Designing a Minibinder Against a Glutathione Transferase

The target is a glutathione transferase from Alphaproteobacteria; the sequence shown may be one domain of it.

Target sequence: MKLYMRPIAPNAVKVFVFAAERGVTLDTVDVGTLSEAEYRRINPLLQIPVLETDDGLLIAESLTICRYLDEVTPGTSLFGATPQERATVSMWERRAERMLMDPAIEYGHHCQPMFIGALTQFPEWARDNLRHAHKLLPVMEQQLADNRFLAGDDFTMADITAFLGYAGLVAWGAIEAIASSNLRRWSSEVSARPSMEPFHMLQRQFGLRSL

Starting binder sequence, 72 residues: MLKKVFDYFYDIMENAKDTFSPKKLRRLSKLFFSWLDNFLNNGDGDDESFKKQFKKFVKDVEKILDDEDDEQ

Predicted starting complex, target first:
Amino acid sequence: MKLYMRPIAPNAVKVFVFAAERGVTLDTVDVGTLSEAEYRRINPLLQIPVLETDDGLLIAESLTICRYLDEVTPGTSLFGATPQERATVSMWERRAERMLMDPAIEYGHHCQPMFIGALTQFPEWARDNLRHAHKLLPVMEQQLADNRFLAGDDFTMADITAFLGYAGLVAWGAIEAIASSNLRRWSSEVSARPSMEPFHMLQRQFGLRSL
Amino acid sequence: MLKKVFDYFYDIMENAKDTFSPKKLRRLSKLFFSWLDNFLNNGDGDDESFKKQFKKFVKDVEKILDDEDDEQ
């Protein structure tokens, strides 16, 4: 299977973290080696990543890619086994994407000099979006008082999205690392997983802040 | 190593954003990300290879800065 990506894309990092957790090997295609017309035939929205399956199906959206890989890979699911578990994992993953990951990505795009010329920047809008992270993080602190991971006793896709969002916000300097005991315990445990190496590699290469 | 590239480029773009056309800014942005993608895919951390690649990047940036805007 092939993943169409760029080395610096946060949503590609999400797929690599998931693949490492499940022991999935993905070939990569750097879309920077393709013309815009060539890539538009793969994804008309010109967004990354896209998974190409061995039978030629093209799957966009990083979460959807991870869900497909989860279903076709033997072993324990990262999305939950029962309807109740799947609902809980999905609820926390969607909270994390909308309130941590999206704000982290938009803060990078709109507030960082790296992206001058790449888009019209609206830094006040992106800074206002940080209110979502400030709302979710205390709720996560309470959840983690009684749960090892966000959706319960097991590591799930919700932890991947939440960690990448939270650590990404800290990496950009958008928020400070939170010293509260449950978030610190959880983020240290997630950060230490070997699967997080793609995130740590980008963090080191770009000289970004660590948790 | 990359910090030097970022410091150089960010300084250029901060000074240029209110002076140059959107088209010239996009050319500079495309050059930077193309260079970065190539470095991350093909770089091995060797100091001499980095110095050569960075020197070429600076020359390519200076060429864009010196070009007349393609007004549009």

Every structure and outcome below was computed by a structure prediction model, and none has been tested in the laboratory.

1. The first candidate carried three changes: F6->Y on the binder's helix 1, and R26->H and N41->S on helix 2. The predicted outcome was a less stable complex with the target, so the starting design remained the working design. F6 had lain against the target's F206; Y6 kept that contact, touched M114 and hydrogen-bonded to Q112. H26 gained a hydrogen bond to the backbone of G117, and S41 kept N41's hydrogen bond to D30. However, Y10 lost M114 and E14 lost I116. Those losses may have outweighed the new polar contacts, though the three changes cannot be separated.

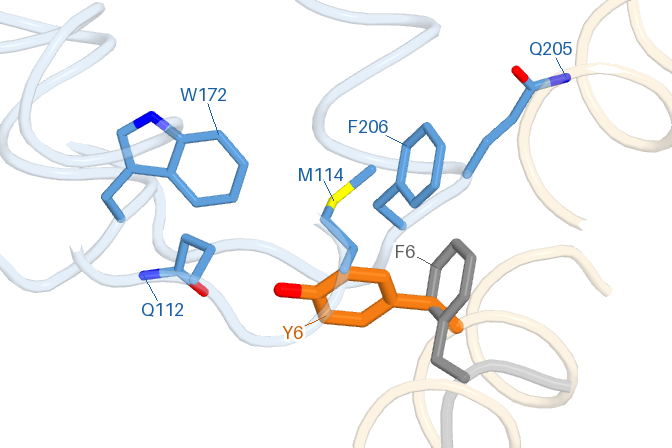
The change F6->Y, with the old side chain in gray, the new one in orange and the target's residues, including Q112, M114 and F206, in blue. Throughout, dashed lines are the polar contacts of just the one model drawn; some don't hold up in repeat predictions, and the text doesn't count them.

2. The next candidate combined K4->E on helix 1, S29->A on helix 2, and V58->K and E62->K on helix 3. Binding after these changes was predicted to be far weaker, and the working design stood. The model no longer gave a dependable placement, so there are no new contacts to read. Of the four original residues, only S29 had a steady contact, against the target's G117. The interface therefore does not explain so large a loss. Three of the changes altered charge away from the target, which may have disturbed the binder itself.

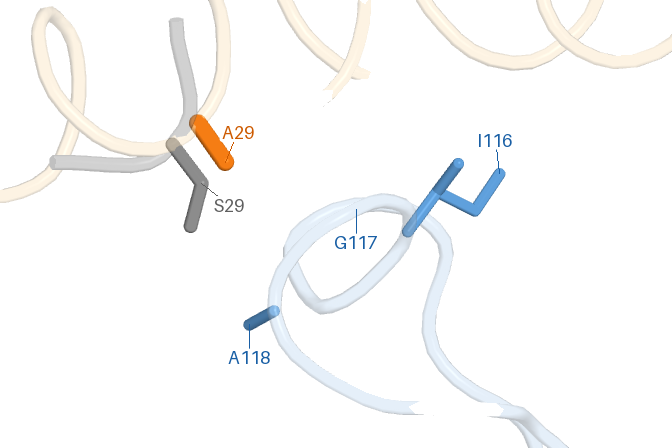
The change S29->A, shown with the target's I116, G117 and A118.

3. This candidate joined F6->E on helix 1 to R26->W, F32->S and F33->H on helix 2. According to the structural model, the set sharply decreased binding to the target, and it was not kept. F6 had rested on the target's F206, F32 on M114, and F33 on I8, M114 and F115, while R26 made only slight contact with G117. With no reliable pose for the candidate, the likeliest reading is that polar or charged replacements for three phenylalanines suited these nonpolar neighbors poorly. Which change did most harm is unknown.

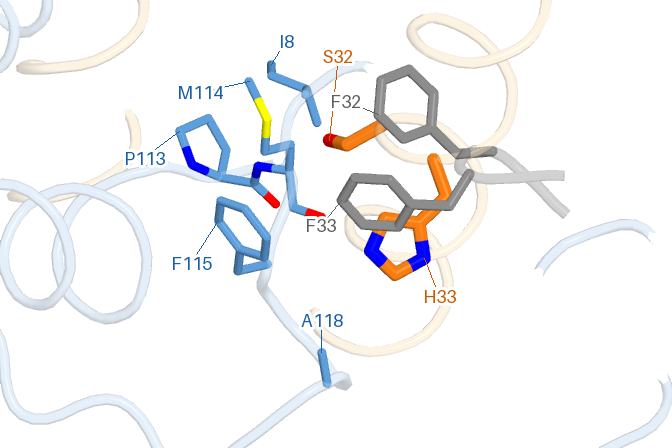
The changes F32->S and F33->H, shown with the target's I8, P113, M114, F115 and A118.

4. Here M13->W and E14->S on helix 1 were paired with D37->L on helix 2. The predicted outcome was a severely destabilized complex, and the working design was unchanged. M13 and E14 had both sat against the target's I116. D37 had formed a salt bridge with R6, although it also lay near the like-charged D30. Leucine cannot form a salt bridge, so losing that partner for R6 may have contributed, but the trial does not isolate it from the other two changes.

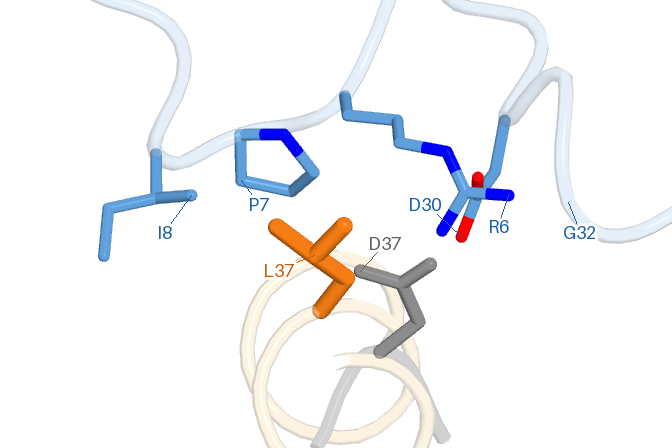
The change D37->L, shown with the target's R6, P7, I8, D30 and G32.

5. Four changes came together in this candidate: F6->Y and K17->S on helix 1, and L25->F and L40->F on helix 2. Binding was predicted to be much weaker, so none was carried forward. Originally K17 lay along the target's I116, L40 packed against P7 and Q205, and L25 only grazed G117. The model offered no trustworthy arrangement afterward. Phenylalanine is bulkier than leucine, and the added size at positions 25 and 40 may have been hard to fit; this remains a guess about a mixed set.

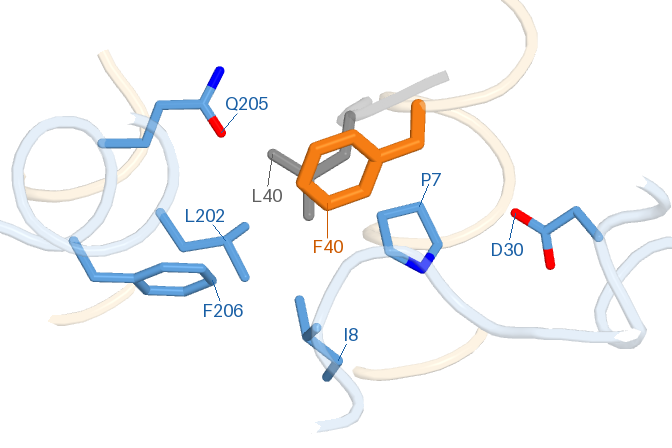
The change L40->F, shown with the target's P7, I8, D30, L202, Q205 and F206.

6. This candidate brought L2->E and E14->P on helix 1 together with F33->Y and D37->N on helix 2. According to the structural model, binding to the target fell steeply, and the working design stayed in place. Before the changes, L2 met the target's Q205, E14 met I116, F33 covered I8, M114 and F115, and D37 paired with R6. Proline fits poorly inside a helix, so P14 may have disrupted helix 1. That is an inference, and the other three changes remain possible contributors.

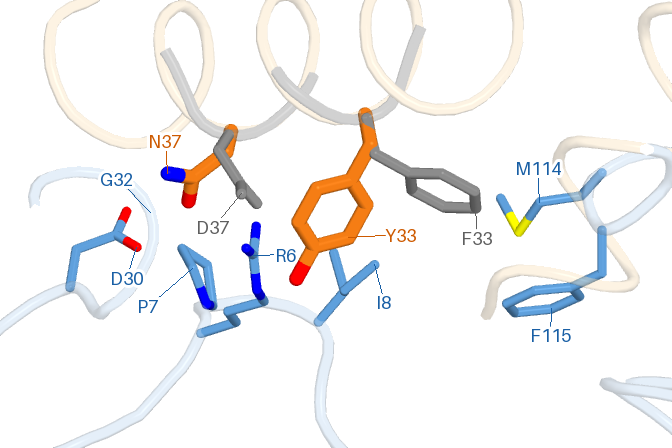
The changes F33->Y and D37->N, laid onto the earlier design's pose, with the target's R6, P7, I8, D30, G32, M114 and F115.

7. A single change followed, E14->G on helix 1. The predicted outcome was a less stable complex, and E14 was retained. E14 had packed against the target's I116, whereas G14 made only marginal contact with it. Because nothing else changed, the loss belongs to this substitution. Glycine has no side chain beyond a hydrogen, which probably left too little to cover the isoleucine.

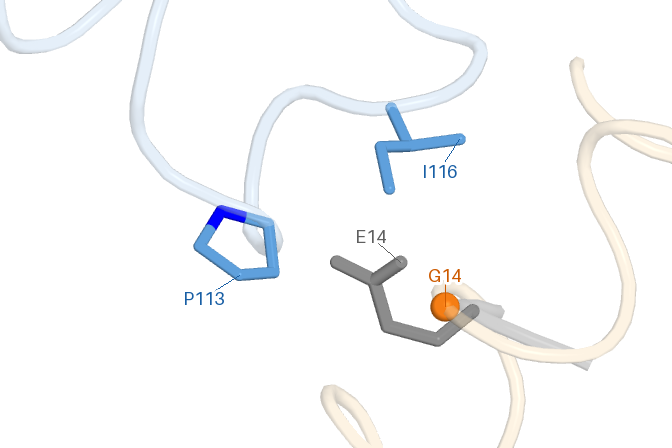
The change E14->G, shown with the target's P113 and I116.

8. Another single change was L25->Q on helix 2. Binding after it was predicted to be weaker, so L25 stayed. The leucine had made only a fleeting contact with the target's G117, while Q25 reached I116. At the same time E14 lost its own contact with I116, and N41 gained packing against D30. A polar glutamine may be a poor neighbor for a nonpolar isoleucine, though the contact changes are small and do not settle the matter.

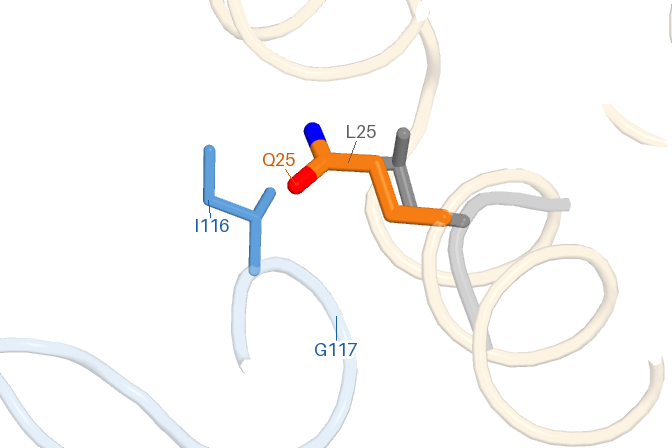
The change L25->Q, shown with the target's I116 and G117.

9. All four changes in this candidate fell on helix 2: R26->Y, L36->F, D37->E and L40->Y. According to the structural model, together they greatly decreased binding to the target, and the working design was kept. L36 had packed on the target's I8 and F206, L40 on P7 and Q205, and D37 had bridged to R6. Glutamate preserves the negative charge, so charge loss is not an obvious explanation. The larger aromatic rings may have crowded the helix, but no single change can be blamed.

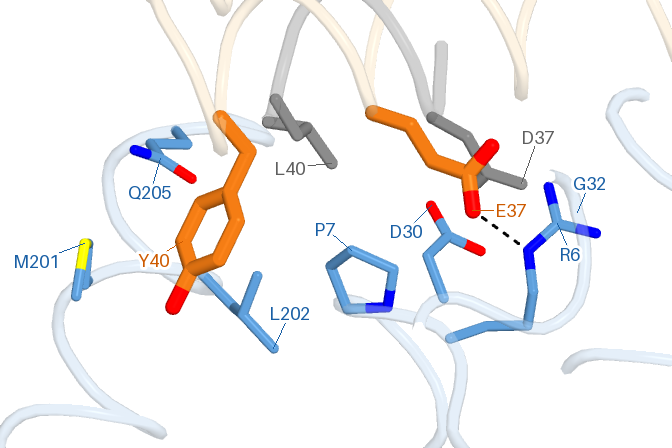
The changes D37->E and L40->Y, shown with the target's R6, P7, D30, G32, M201, L202 and Q205.

10. R26->H, part of the first candidate, was now tried alone. The predicted outcome was a complex about as stable as before, and the change was not adopted. R26 had barely met the target's G117; H26 hydrogen-bonded to that residue's backbone. The new bond brought no predicted net gain, and the contacts do not show what offset it. Nor does this change by itself account for the first candidate's poorer result.

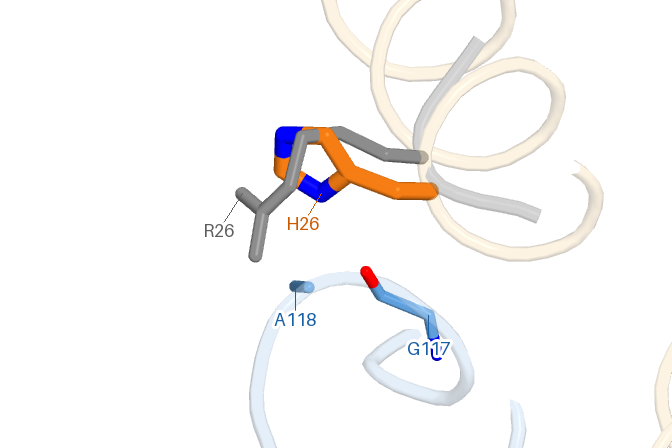
The change R26->H, shown with the target's G117 and A118.

11. This candidate contained L2->H and E14->D on helix 1, plus F33->V and L40->V on helix 2. Binding was predicted to be far weaker, and all four original residues remained. F33 had spread over the target's I8, M114 and F115, and L40 had packed on P7 and Q205. Valine is smaller than either residue, so it may have left those surfaces underfilled. With no settled pose and four simultaneous changes, that cannot be confirmed.

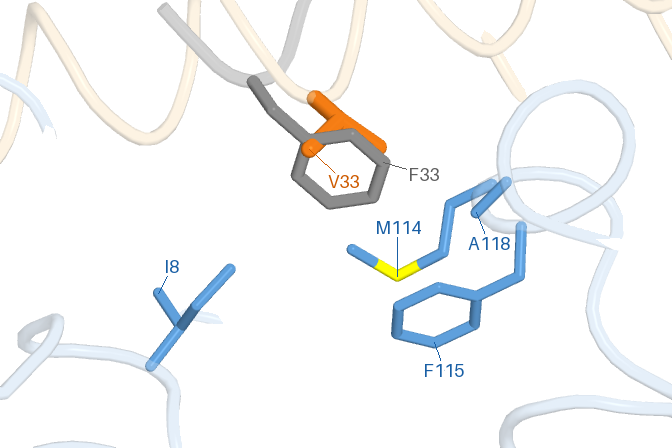
The change F33->V, shown with the target's I8, M114, F115 and A118.

12. Next came F6->L and N15->E on helix 1, with L36->A and N41->L on helix 2. According to the structural model, this set left binding to the target about the same, so the working design did not change. L6 touched the target's M114 as well as F206, and L41 exchanged a hydrogen bond to D30 for packing on M5, P7 and D30. Against that, A36 lost steady contact with I8 and F206, and E14 lost I116. Gains and losses may have roughly balanced; N15 and E15 both lacked steady target contacts.

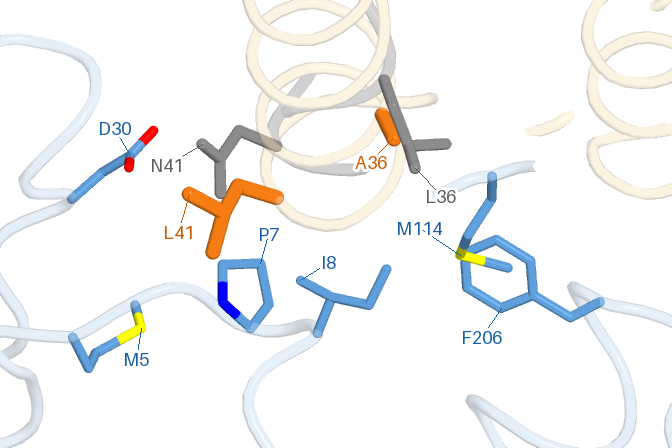
The changes L36->A and N41->L, shown with the target's M5, P7, I8, D30, M114 and F206.

13. F32->K on helix 2 was tested alone. The predicted outcome was a drastic loss of stability in the complex, and F32 was kept. The phenylalanine had packed against the target's M114. Lysine's positive charge is a poor match for that nonpolar side chain, which probably explains much of the damage, although the model gave no reliable new pose in which to check it.

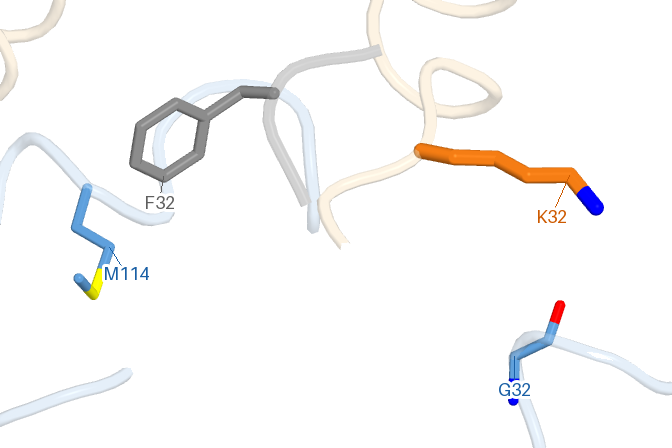
The change F32->K, laid onto the earlier design's pose, with the target's G32 and M114.

14. F6->L on helix 1 was then tried by itself. Binding after this change was predicted to be stronger, and L6 was carried into the working design. Both the old and new residues packed against the target's F206, but with L6 in place the binder's L2 and L40 touched F206 too. Leucine is smaller than phenylalanine, which may have made room for these neighbors to approach.

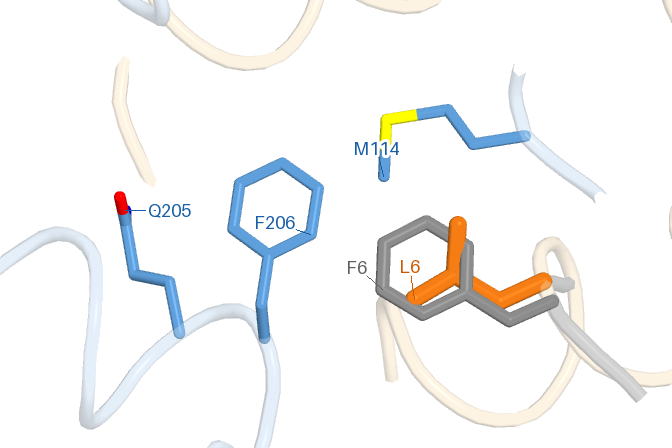
The change F6->L, shown with the target's M114, Q205 and F206.

15. Starting from the design with L6, this candidate added M13->L on helix 1 and F32->I, L36->V and N41->G on helix 2. According to the structural model, the four sharply decreased binding to the target, and none was kept. They replaced residues that had met I116, M114, I8 with F206, and D30, respectively. Every replacement but M13->L clearly shortened or removed a side chain, so lost coverage is a plausible cause, not a proven one.

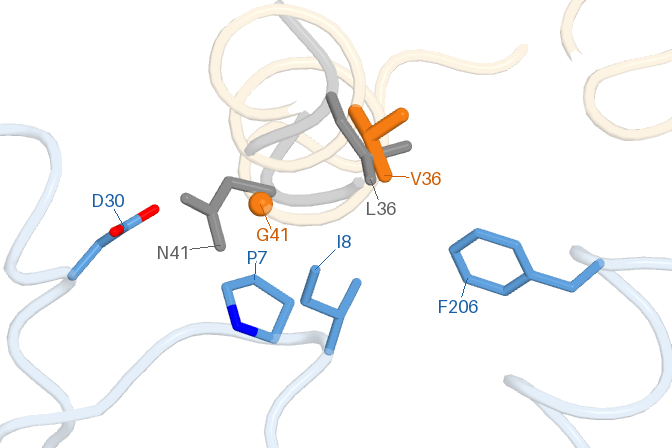
The changes L36->V and N41->G, shown with the target's P7, I8, D30 and F206.

16. This candidate made Y10->N and I12->V on helix 1, and D37->N and N41->L on helix 2. The predicted outcome was a more stable complex, and all four changes entered the working design. N10 still packed on the target's P113 and hydrogen-bonded to the backbone of M114. N37 gave up the salt bridge with R6 but hydrogen-bonded to the backbone of I8, while L41 packed on P7 and D30. Removing D37's negative charge may have eased repulsion from D30. The benefit belongs to the set, and position 12 had no steady target contact either way.

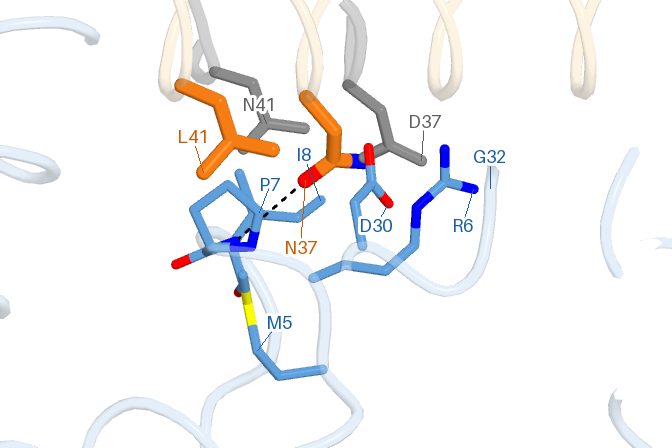
The changes D37->N and N41->L, shown with the target's M5, R6, P7, I8, D30 and G32.

17. This candidate added E14->I on helix 1, with S34->D and L36->A on helix 2. Binding was predicted to be stronger, and all three changes were kept. I14 packed on the target's P113, as E14 had. D34 formed a salt bridge with R6, where S34 had made only faint contact. A36 reached I8 and F206 less well than L36, yet L40 gained contacts with I8 and Q205. The new charge pairing with R6 may have helped, though the three effects were not separated.

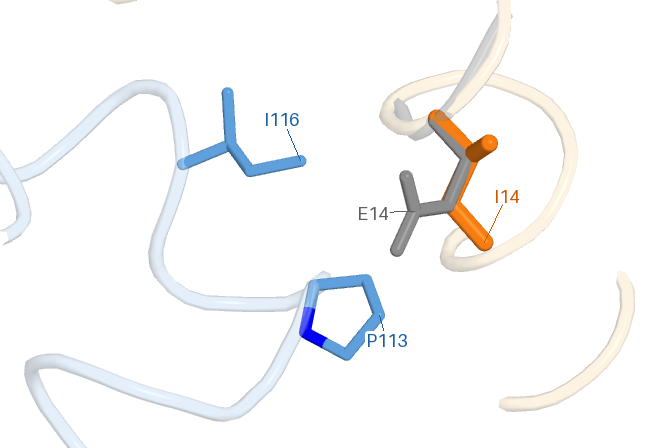
The change E14->I, shown with the target's P113 and I116.

This last candidate was the best of the run, with a predicted improvement over the starting design that was large. It carries F6->L, Y10->N, I12->V, E14->I, S34->D, L36->A, D37->N and N41->L.

Final binder sequence: MLKKVLDYFNDVMINAKDTFSPKKLRRLSKLFFDWANNFLLNGDGDDESFKKQFKKFVKDVEKILDDEDDEQ

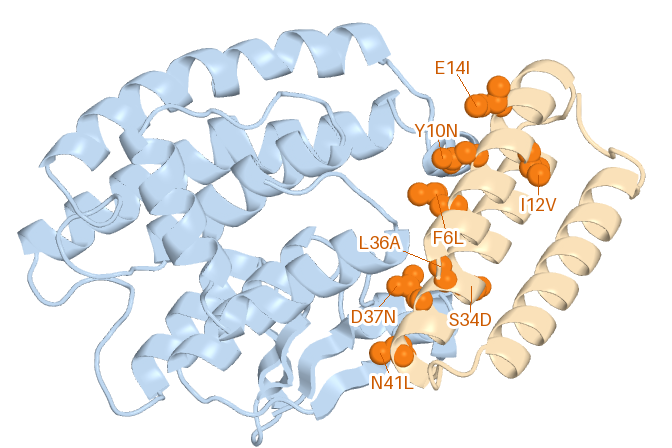
The whole final complex, with the target in pale blue, the binder in pale orange and the side chains that differ from the start as orange spheres.

What this target wants from a binder, as far as the predictions go, is two helices that present a mostly nonpolar face with a few well-placed polar groups. On helix 1, they favor leucine over phenylalanine at position 6, beside the target's F206; this is one of the few lessons a single change supports. Position 14 needs a real side chain, since glycine alone was unfavorable. Isoleucine there appeared in a better set, but its own share is unknown. Asparagine at position 10 likewise succeeded only in company.

On helix 2, F32 is the clearest residue to protect: lysine alone was predicted to be very damaging beside M114. Keeping F33 and L40 is also prudent, because every set that altered either one fared far worse, though none tested them singly. L25 is better left alone than made glutamine. Near the target's R6 and D30, the best design pairs an acid at position 34 with a neutral asparagine at 37. Yet asparagine at 37 also appeared in a failed set, so its value may depend on its surroundings. Leucine at 41 and alanine at 36 were each tolerated in one set and part of a better one.

The predictions advise against placing charge on the nonpolar patch around M114, and they give reason for caution about proline within a helix and added bulk along helix 2. They also suggest that an extra hydrogen bond, such as H26 to G117, does not guarantee any gain in predicted binding.